User: The target is a DUF904 domain-containing protein from Bradyrhizobium, possibly just one domain of it, and the binder is a nanobody.

Target: MDELRQIELDVVDGERRLAELEALLIELKQLNEDTTKVQAEFEVTRKNQLDREQSRQRLLSLLHP

Starting binder: QVQLVESGGGLVQPGGSLRLSCVASGFSVSDYIMNWFRQAPGKEREFVAGVISYGDLTYYADSVKGRFTVSRDDAKNTVYLQMNSLKPEDTGVYYCKRLGSGGVPELWGQGTQVTVSS

Structure prediction before any mutation:
């Protein structure tokens, strides 16, 4: 119960962070600002989110074999 | 209630320094992307610098790179803009912004005036 709830909260938080980074990239591009560092952070955050989603799937598989 | 309040602006000579503060209430700066913008009279707001709190990453407009530094103090829920080697073209009202996305609205402070003049 607590493990599943915690990982679901982490997944939701990761989705929010990705949405914020995407919005920042759009804004900086519209302002003709350099996006290199923010793009790299977006890719790291996206990989971390994929890892969290995979962990969630592994937990769900253990609970519902 | 969510709020951003900037302070630390003032009159300074070219080559001088100022540190601006942006104090947040009603949310934690460590959870959001925080930007600084500025606006000179008769011009549109322009991006200055920002911090991605959860990535501990700072980024800057080309016009201020090497002169300005963004930092934060999470215990004080405050974002700072250290401005060095100030030029007359840095004159304007400086605004702190919490970036909005996905149903979270953007938030602006009321601004603090910076004037760089001989």
């Amino acid at each position: 119960m607590d493990e599943l709830r915690q990982i679901e909260l982490d997944v939701v938080d990761g989705e929010r962070r990705l949405a914020e980074l995407e919005a920042l990239l759009i804004e900086l591009k519209q302002l003709n600002e350099d996006t290199t560092k923010v793009q790299a952070e977006f890719e790291v955050t996206r990989k971390n989110q994929l890892d969290r989603e995979q962990s969630r799937q592994r937990l769900l598989s253990l609970l519902h074999p | 209630q969510v709020q951003l309040v900037e302070s630390g602006g003032g009159l300074v000579q070219p080559g001088g320094s100022l540190r601006l503060s942006c104090v947040a209430s009603g949310f934690s700066v460590s959870d959001y992307i925080m930007n600084w913008f500025r606006q000179a009279p008769g011009k549109e707001r322009e991006f200055v610098a920002g911090v991605i709190s959860y990535g501990d990453l700072t980024y800057y407009a080309d016009s201020v790179k090497g002169r300005f530094t963004v930092s934060r103090d999470d215990a004080k829920n405050t974002v700072y803009l250290q401005m060095n080697s100030l030029k007359p073209e840095d004159t304007g009202v400086y605004y702190c912004k919490r970036l909005g996305s996905g149903g979270v609205p953007e938030l602006w402070g009321q601004g603090t005036q910076v004037t760089v003049s001989s």

Where is the site?

Model: It is mostly helical, lying between target D13 and E41, and mixes charged residues with hydrophobic ones such as L21, L24, L28 and V38. Numbering is sequential along each chain, not by an antibody scheme. All structures and effects here come from comparing computed models, not from measurement. Each step alters the parent, meaning the best binder so far.

User: Say we engineer L57->R and S101->M into the binder. Predicted gain, loss, or no real change in binding?

Model: A large loss, with no reliable pose. In the parent, CDR2's L57 lies against target K37, V38 and E41, while CDR3's S101 hydrogen-bonds to the backbone of target E20. Either larger side chain might crowd its site.

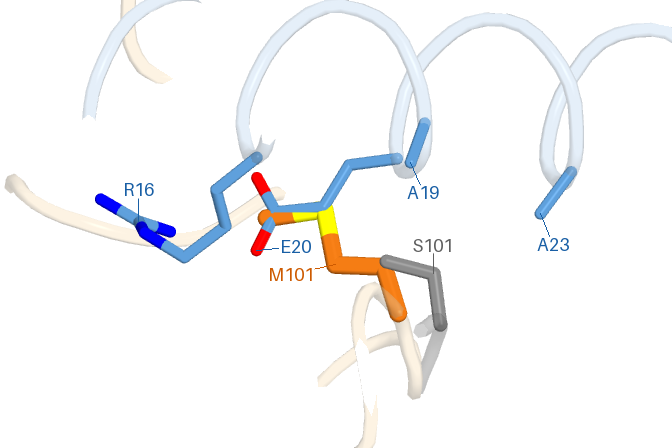
S101->M on the parent's pose near target A19 and E20, with the old side chain gray, the new one orange and target residues blue. These views use one predicted model apiece and draw its polar contacts as dashes; the text follows the consensus of the predictions, so the two can differ.

User: What is the predicted impact of S28->T and V29->F on binding strength?

Model: It increases, and this becomes the parent. Neither CDR1 position steadily touches the target, before or after, so the effect is probably indirect, perhaps through loop shape. Binder N35 and S53 gain hydrogen bonds to target E27 and E20 respectively, while binder I33 and I52 lose some leucine packing.

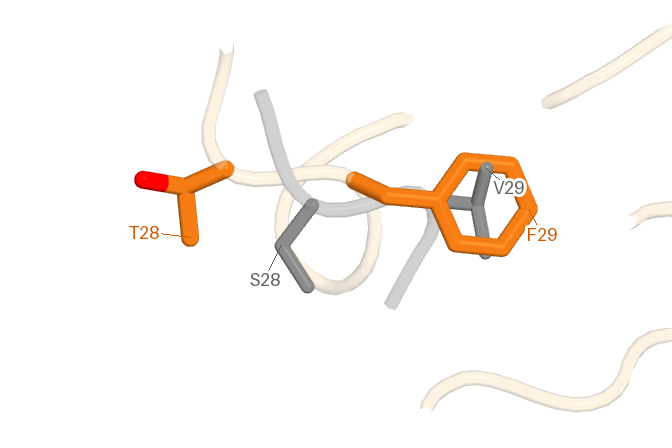
S28->T and V29->F, with the earlier binder overlaid on the variant's pose and no target residue close enough to draw.

User: Do D56->Y and S101->R weaken or strengthen the modelled association?

Model: Neither, so the parent stays. CDR2 position 56 makes no steady contact either way. Where serine only rested against target E20, R101 forms a salt bridge, but it also nears the like-charged target R16. Binder D31 gains a bridge to that arginine, while binder K65 loses one to target D34.

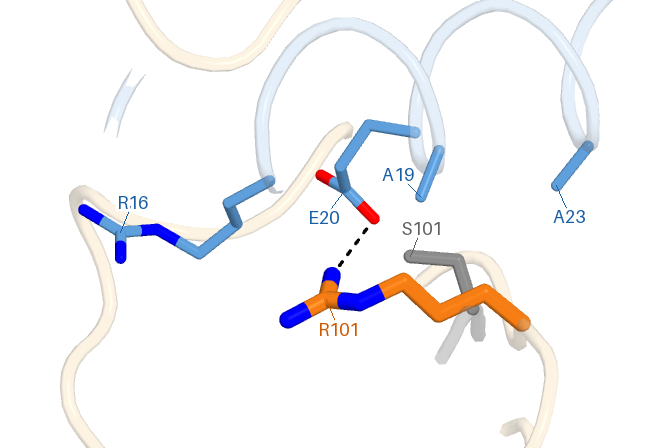
S101->R beside target R16, A19, E20 and A23.

User: Rate I52->T and Y54->L as positive, negative, or null for predicted affinity.

Model: Null, most likely. These CDR2 substitutions give up I52's packing on target E41 and Y54's on target R17 and L21, leaving glancing contacts. A new salt bridge from binder D56 to target R17 may compensate.

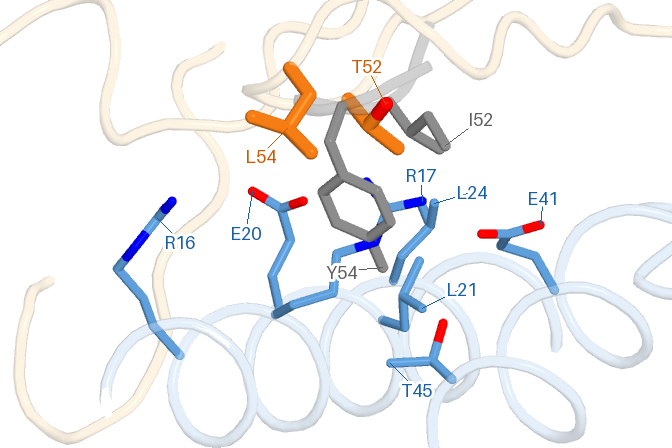
I52->T and Y54->L near target R17, L21, L24 and E41.

User: True or false: the variant with Y32->F and Y54->E is predicted to bind less tightly than the parent.

Model: True, much less tightly. CDR1 position 32 grazes target E20 with either ring. E54 trades packing on target R17 and L21 for a salt bridge to R17. Burying a charge there may be costly, though the lost Y32 hydroxyl could also matter.

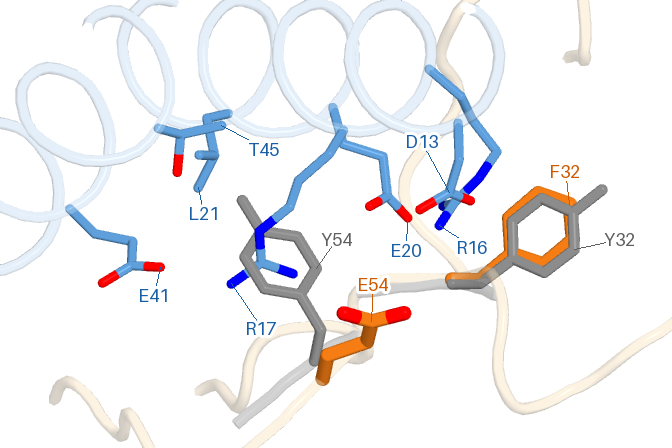
Y32->F and Y54->E near target R17, E20 and L21.

User: Does the variant with D31->G and I52->A outperform the parent in predicted binding?

Model: No, it underperforms badly and finds no dependable pose. The parent's D31, in CDR1, has a backbone hydrogen bond with target R16, and its I52 meets target E41. Glycine may loosen the loop, and alanine may leave a gap.

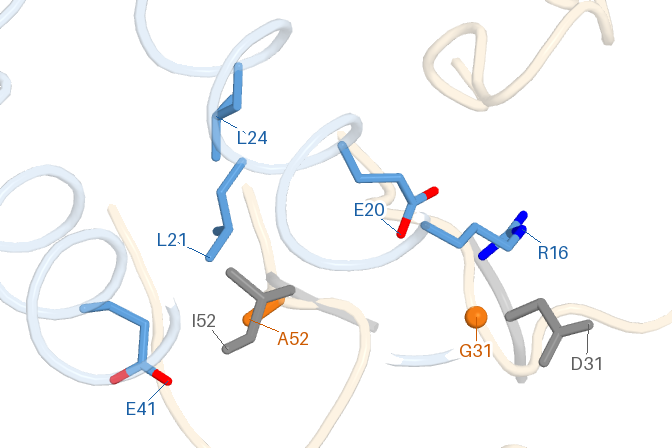
D31->G and I52->A laid onto the parent's pose near target R16, L21 and E41.

User: Say we introduce I33->L and K97->N. Predicted gain, loss, or no real change?

Model: A large loss, and the pose is uncertain. The parent's I33, in CDR1, sits against target E20 and L24, and its K97, in CDR3, forms a salt bridge with target E27. Asparagine cannot supply that charge, and leucine branches differently from isoleucine.

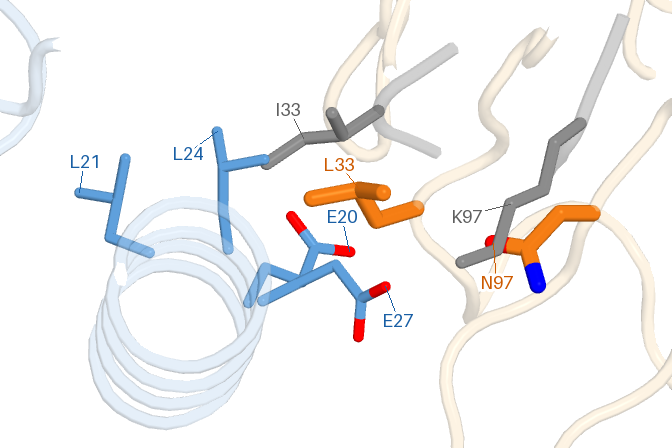
I33->L and K97->N near target E20, L24 and E27.

User: How are D31->G and S101->D expected to affect binding strength?

Model: It decreases. G31 keeps the backbone bond to target R16, but D101 only brushes target E20, which serine lay against. One acid plausibly disfavors another. Since G31 permits a pose here, I52->A looks the likelier problem in their earlier pairing.

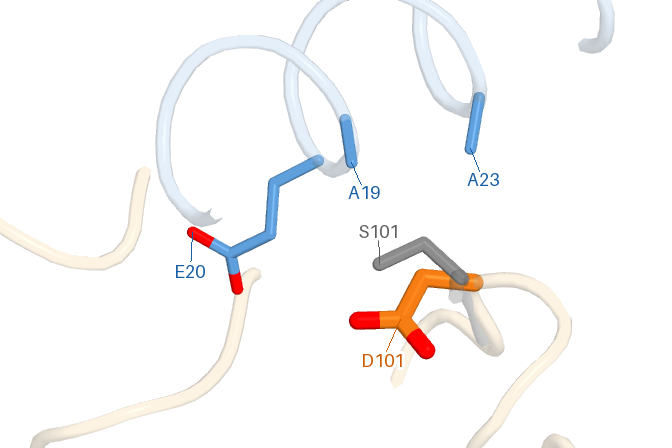
S101->D beside target A19, E20 and A23.

User: Do Y54->I and K97->R weaken or strengthen the predicted association?

Model: They weaken it greatly. I54 swaps the ring's packing for a backbone hydrogen bond with target R17. R97 still bridges to target E27, but binder N35 loses its bond to that glutamate, and binder I52 and L99 lose some packing. The bulkier arginine may disturb its neighbors.

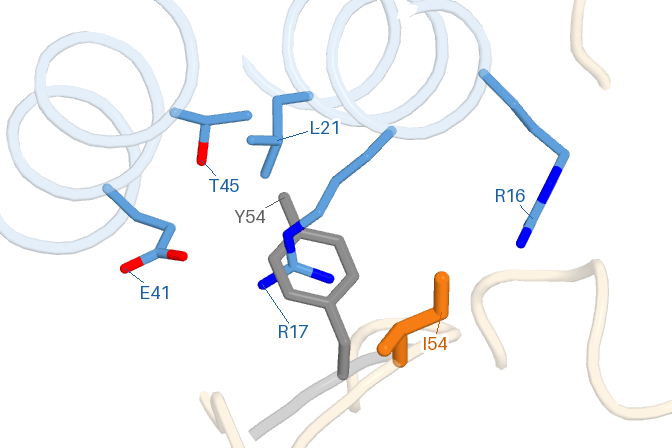
Y54->I near target R16, R17 and L21.

User: Are Y59->F and S101->K positive, negative, or null for computed affinity?

Model: Strongly negative, most likely, with no convincing pose. The parent's Y59, in CDR2, covers target L24, L28 and V38. Phenylalanine would seem to suit that patch, and binder K101 the acidic target E20, so the contacts don't explain this result.

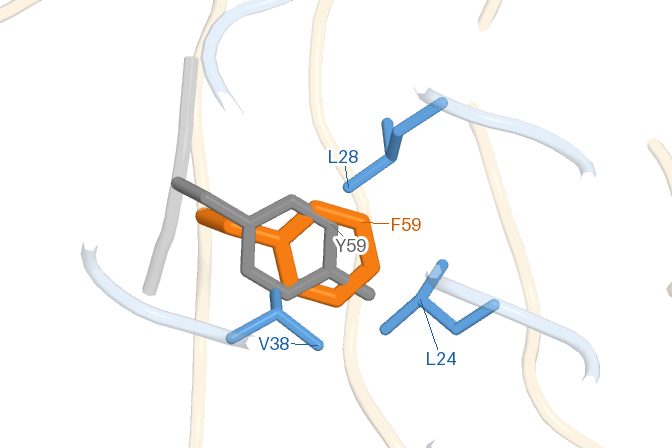
Y59->F beside target L24, L28 and V38.

User: True or false: with K97->R and L99->T, modelled binding is weaker than the parent's.

Model: True, far weaker, and the binder has no settled placement. Besides altering the partner of target E27, this shortens CDR3's L99, which rests on target A23 and L24. Threonine probably covers that nonpolar surface poorly, though both R97 variants fare badly.

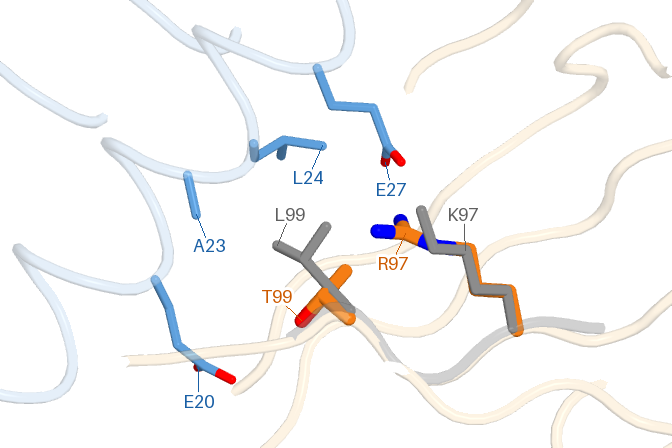
K97->R and L99->T laid onto the parent's pose near target A23, L24 and E27.

User: Is the variant with I33->N and K97->H expected to outperform the parent?

Model: No, it falls far short, without a trustworthy pose. Asparagine puts a polar group where I33 met target L24. Histidine, shorter than lysine and mostly neutral, is unlikely to preserve the bridge to target E27.

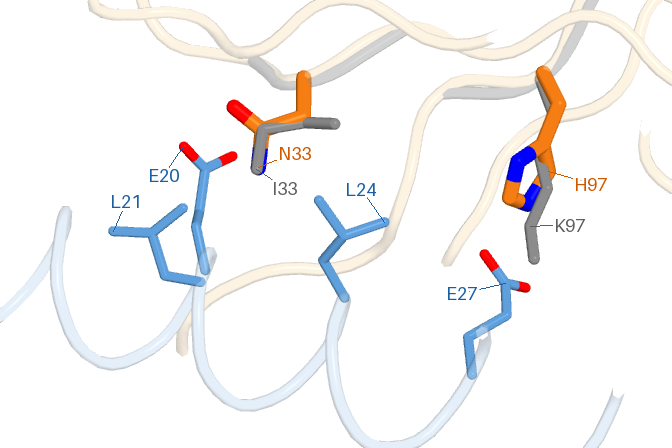
I33->N and K97->H laid onto the parent's pose near target E20, L24 and E27.

User: Say we make S101->G and E106->D in CDR3. Gain, loss, or no real change in predicted binding?

Model: A large loss. G101 gives up serine's contact with target E20, and binder I52 leaves target E41. D106, like the glutamate before it, remains near the like-charged target E27. A second consecutive glycine after binder G100 may make the loop too flexible.

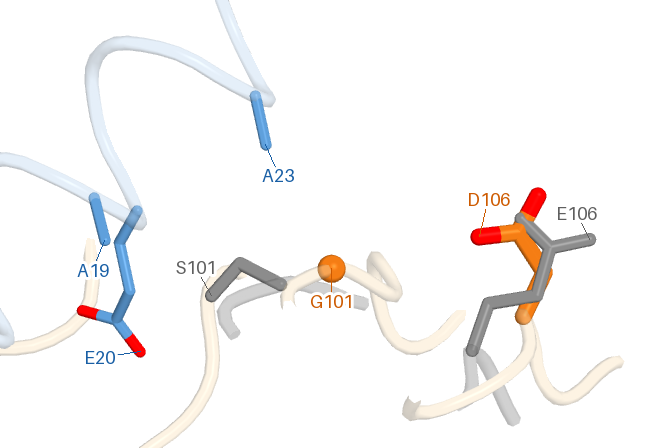
S101->G and E106->D, with target A19, E20 and A23.

User: Identify the predicted impact of I33->V and Y54->Q on binding strength.

Model: It is essentially unaffected, so the parent stays. V33, branched like isoleucine, keeps the packing on target E20 and L24 and adds a backbone hydrogen bond with E20. Q54 only skims target D13, R16 and R17, so tyrosine's packing appears dispensable in this combination.

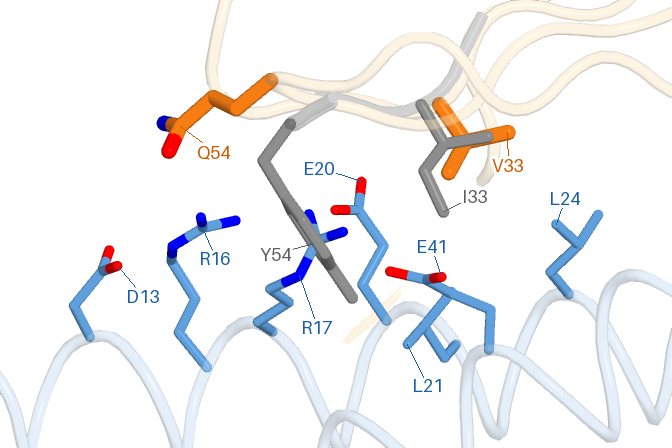
I33->V and Y54->Q near target R16, R17, E20 and L24.

User: Do D31->E and N35->K weaken or strengthen the computed association?

Model: They weaken it sharply, leaving the pose unresolved. E31 could in principle keep the backbone bond with target R16. K35 replaces a compact CDR1 hydrogen-bond partner of target E27, and may crowd binder K97 with a second positive charge.

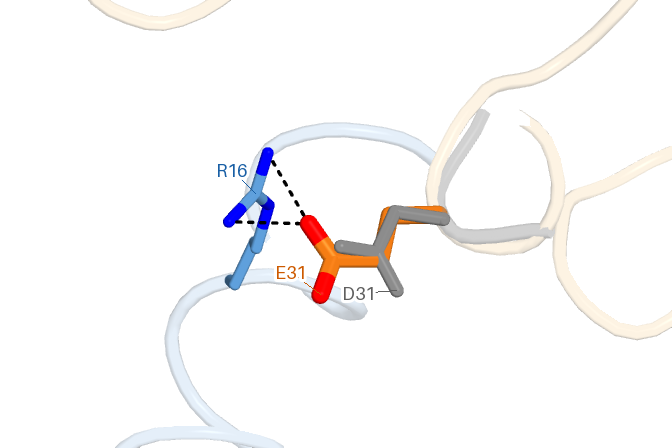
D31->E beside target R16.

User: Rate S53->Q and S101->R as positive, negative, or null for predicted affinity.

Model: Positive, most likely, and this becomes the parent. In CDR2, Q53 exchanges serine's hydrogen bond to target E20 for packing on target R17 and E20. R101 bridges to E20 and spreads over target A19 and A23. Binder D31 gains a bridge to target R16, and binder I33 and I52 regain target L21, though binder K65 loses its bridge. R101 brought no net gain alongside Y56, so its partner appears to matter.

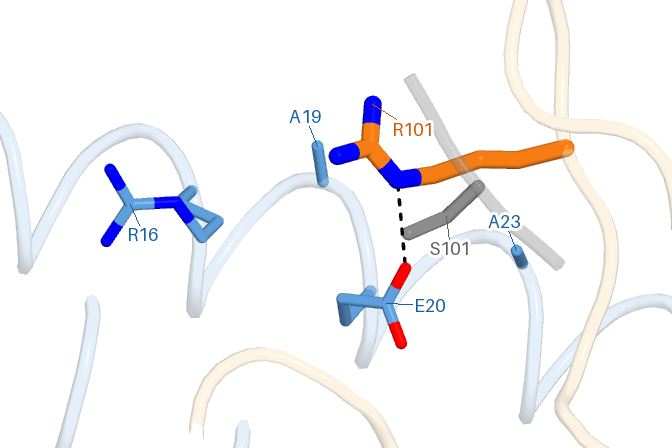
S101->R with target R16, A19, E20 and A23.

User: True or false: the variant with Y59->R and G100->L is predicted to bind less tightly than this parent.

Model: True, by a wide margin, with no credible pose. Arginine brings charge to the hydrophobic patch of target L24, L28 and V38 that Y59 covered. CDR3's G100 only grazes target A23, but may allow a backbone shape that leucine resists.

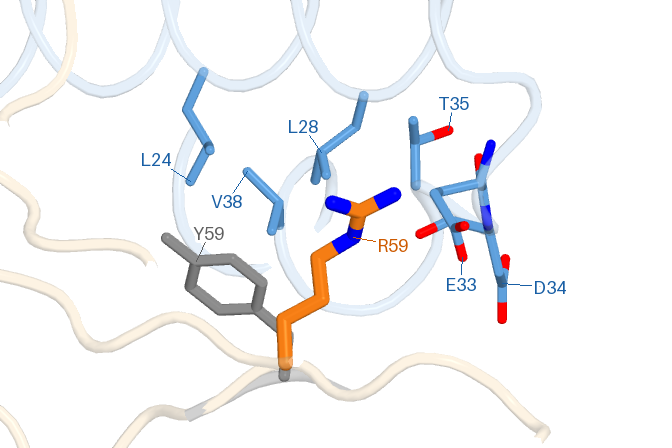
Y59->R laid onto the parent's pose near target L24, L28 and V38.

User: Does the variant with Y32->R and I33->K outperform the parent in modelled binding?

Model: No, it does far worse, and the pose shifts. R32 loses tyrosine's light contact with target E20. K33 abandons target E20, L21 and L24 for target E15 and a salt bridge with target E53. The leucines probably cannot accommodate its charge.

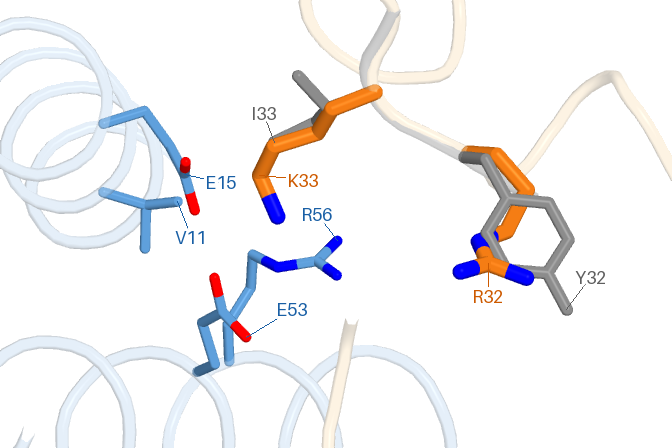
Y32->R and I33->K near target E15 and E53, with the parent overlaid on the variant's pose.

User: Say we engineer in Y32->F and L99->N. Predicted gain, loss, or no real change?

Model: A large loss. F32 no longer reaches target E20. L99 lay against target A23, L24 and E27, whereas N99 just brushes the latter two, and binder D31 loses its bridge to target R16. Lost hydrophobic cover is a plausible cause, but both F32 variants do poorly.

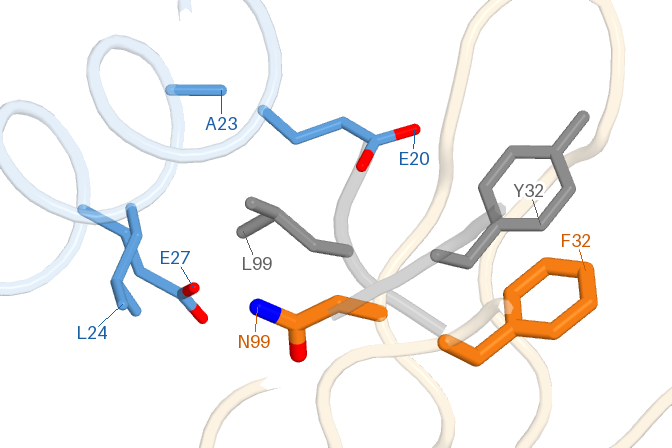
Y32->F and L99->N near target E20, A23, L24 and E27.

User: Which design is best overall?

Model: The one carrying S28->T, V29->F, S53->Q and S101->R. Its predicted binding is far better than the starting binder's, and its modelled interface is confident.

Final binder: QVQLVESGGGLVQPGGSLRLSCVASGFTFSDYIMNWFRQAPGKEREFVAGVIQYGDLTYYADSVKGRFTVSRDDAKNTVYLQMNSLKPEDTGVYYCKRLGRGGVPELWGQGTQVTVSS

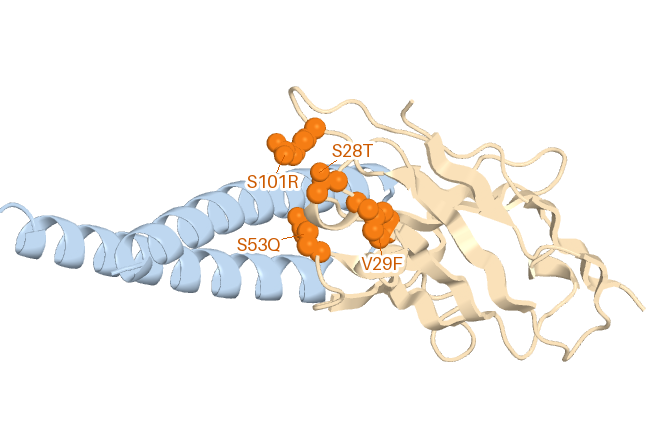
The final complex, with the target pale blue, the binder pale orange and side chains that differ from the start as orange spheres.

User: What does this target want from a binder?

Model: The predictions favor a hydrophobic center with well-placed charges around it. Binder I33, I52, L57, Y59 and L99 cover target L21, A23, L24, L28 and V38, with framework F37 and F47 reaching target L31 and L28. Position 33 seems to suit a beta-branched nonpolar side chain, 59 tyrosine and 99 leucine.

Around that center, the favored design meets target E27 with binder K97 and N35, target E20 with binder R101 and Q53, and target R16 and R17 with binder D31 and D56. It also keeps T28 and F29, away from the interface. Binder position 54 tolerates leucine or glutamine in the pairings tried.

The predictions argue against charged or polar residues at binder 33, 59 and 99, replacing K97 or Y32, and aspartate or glycine at 101. A salt bridge alone does not ensure a predicted gain. Because substitutions come in pairs, each single-position preference remains an inference.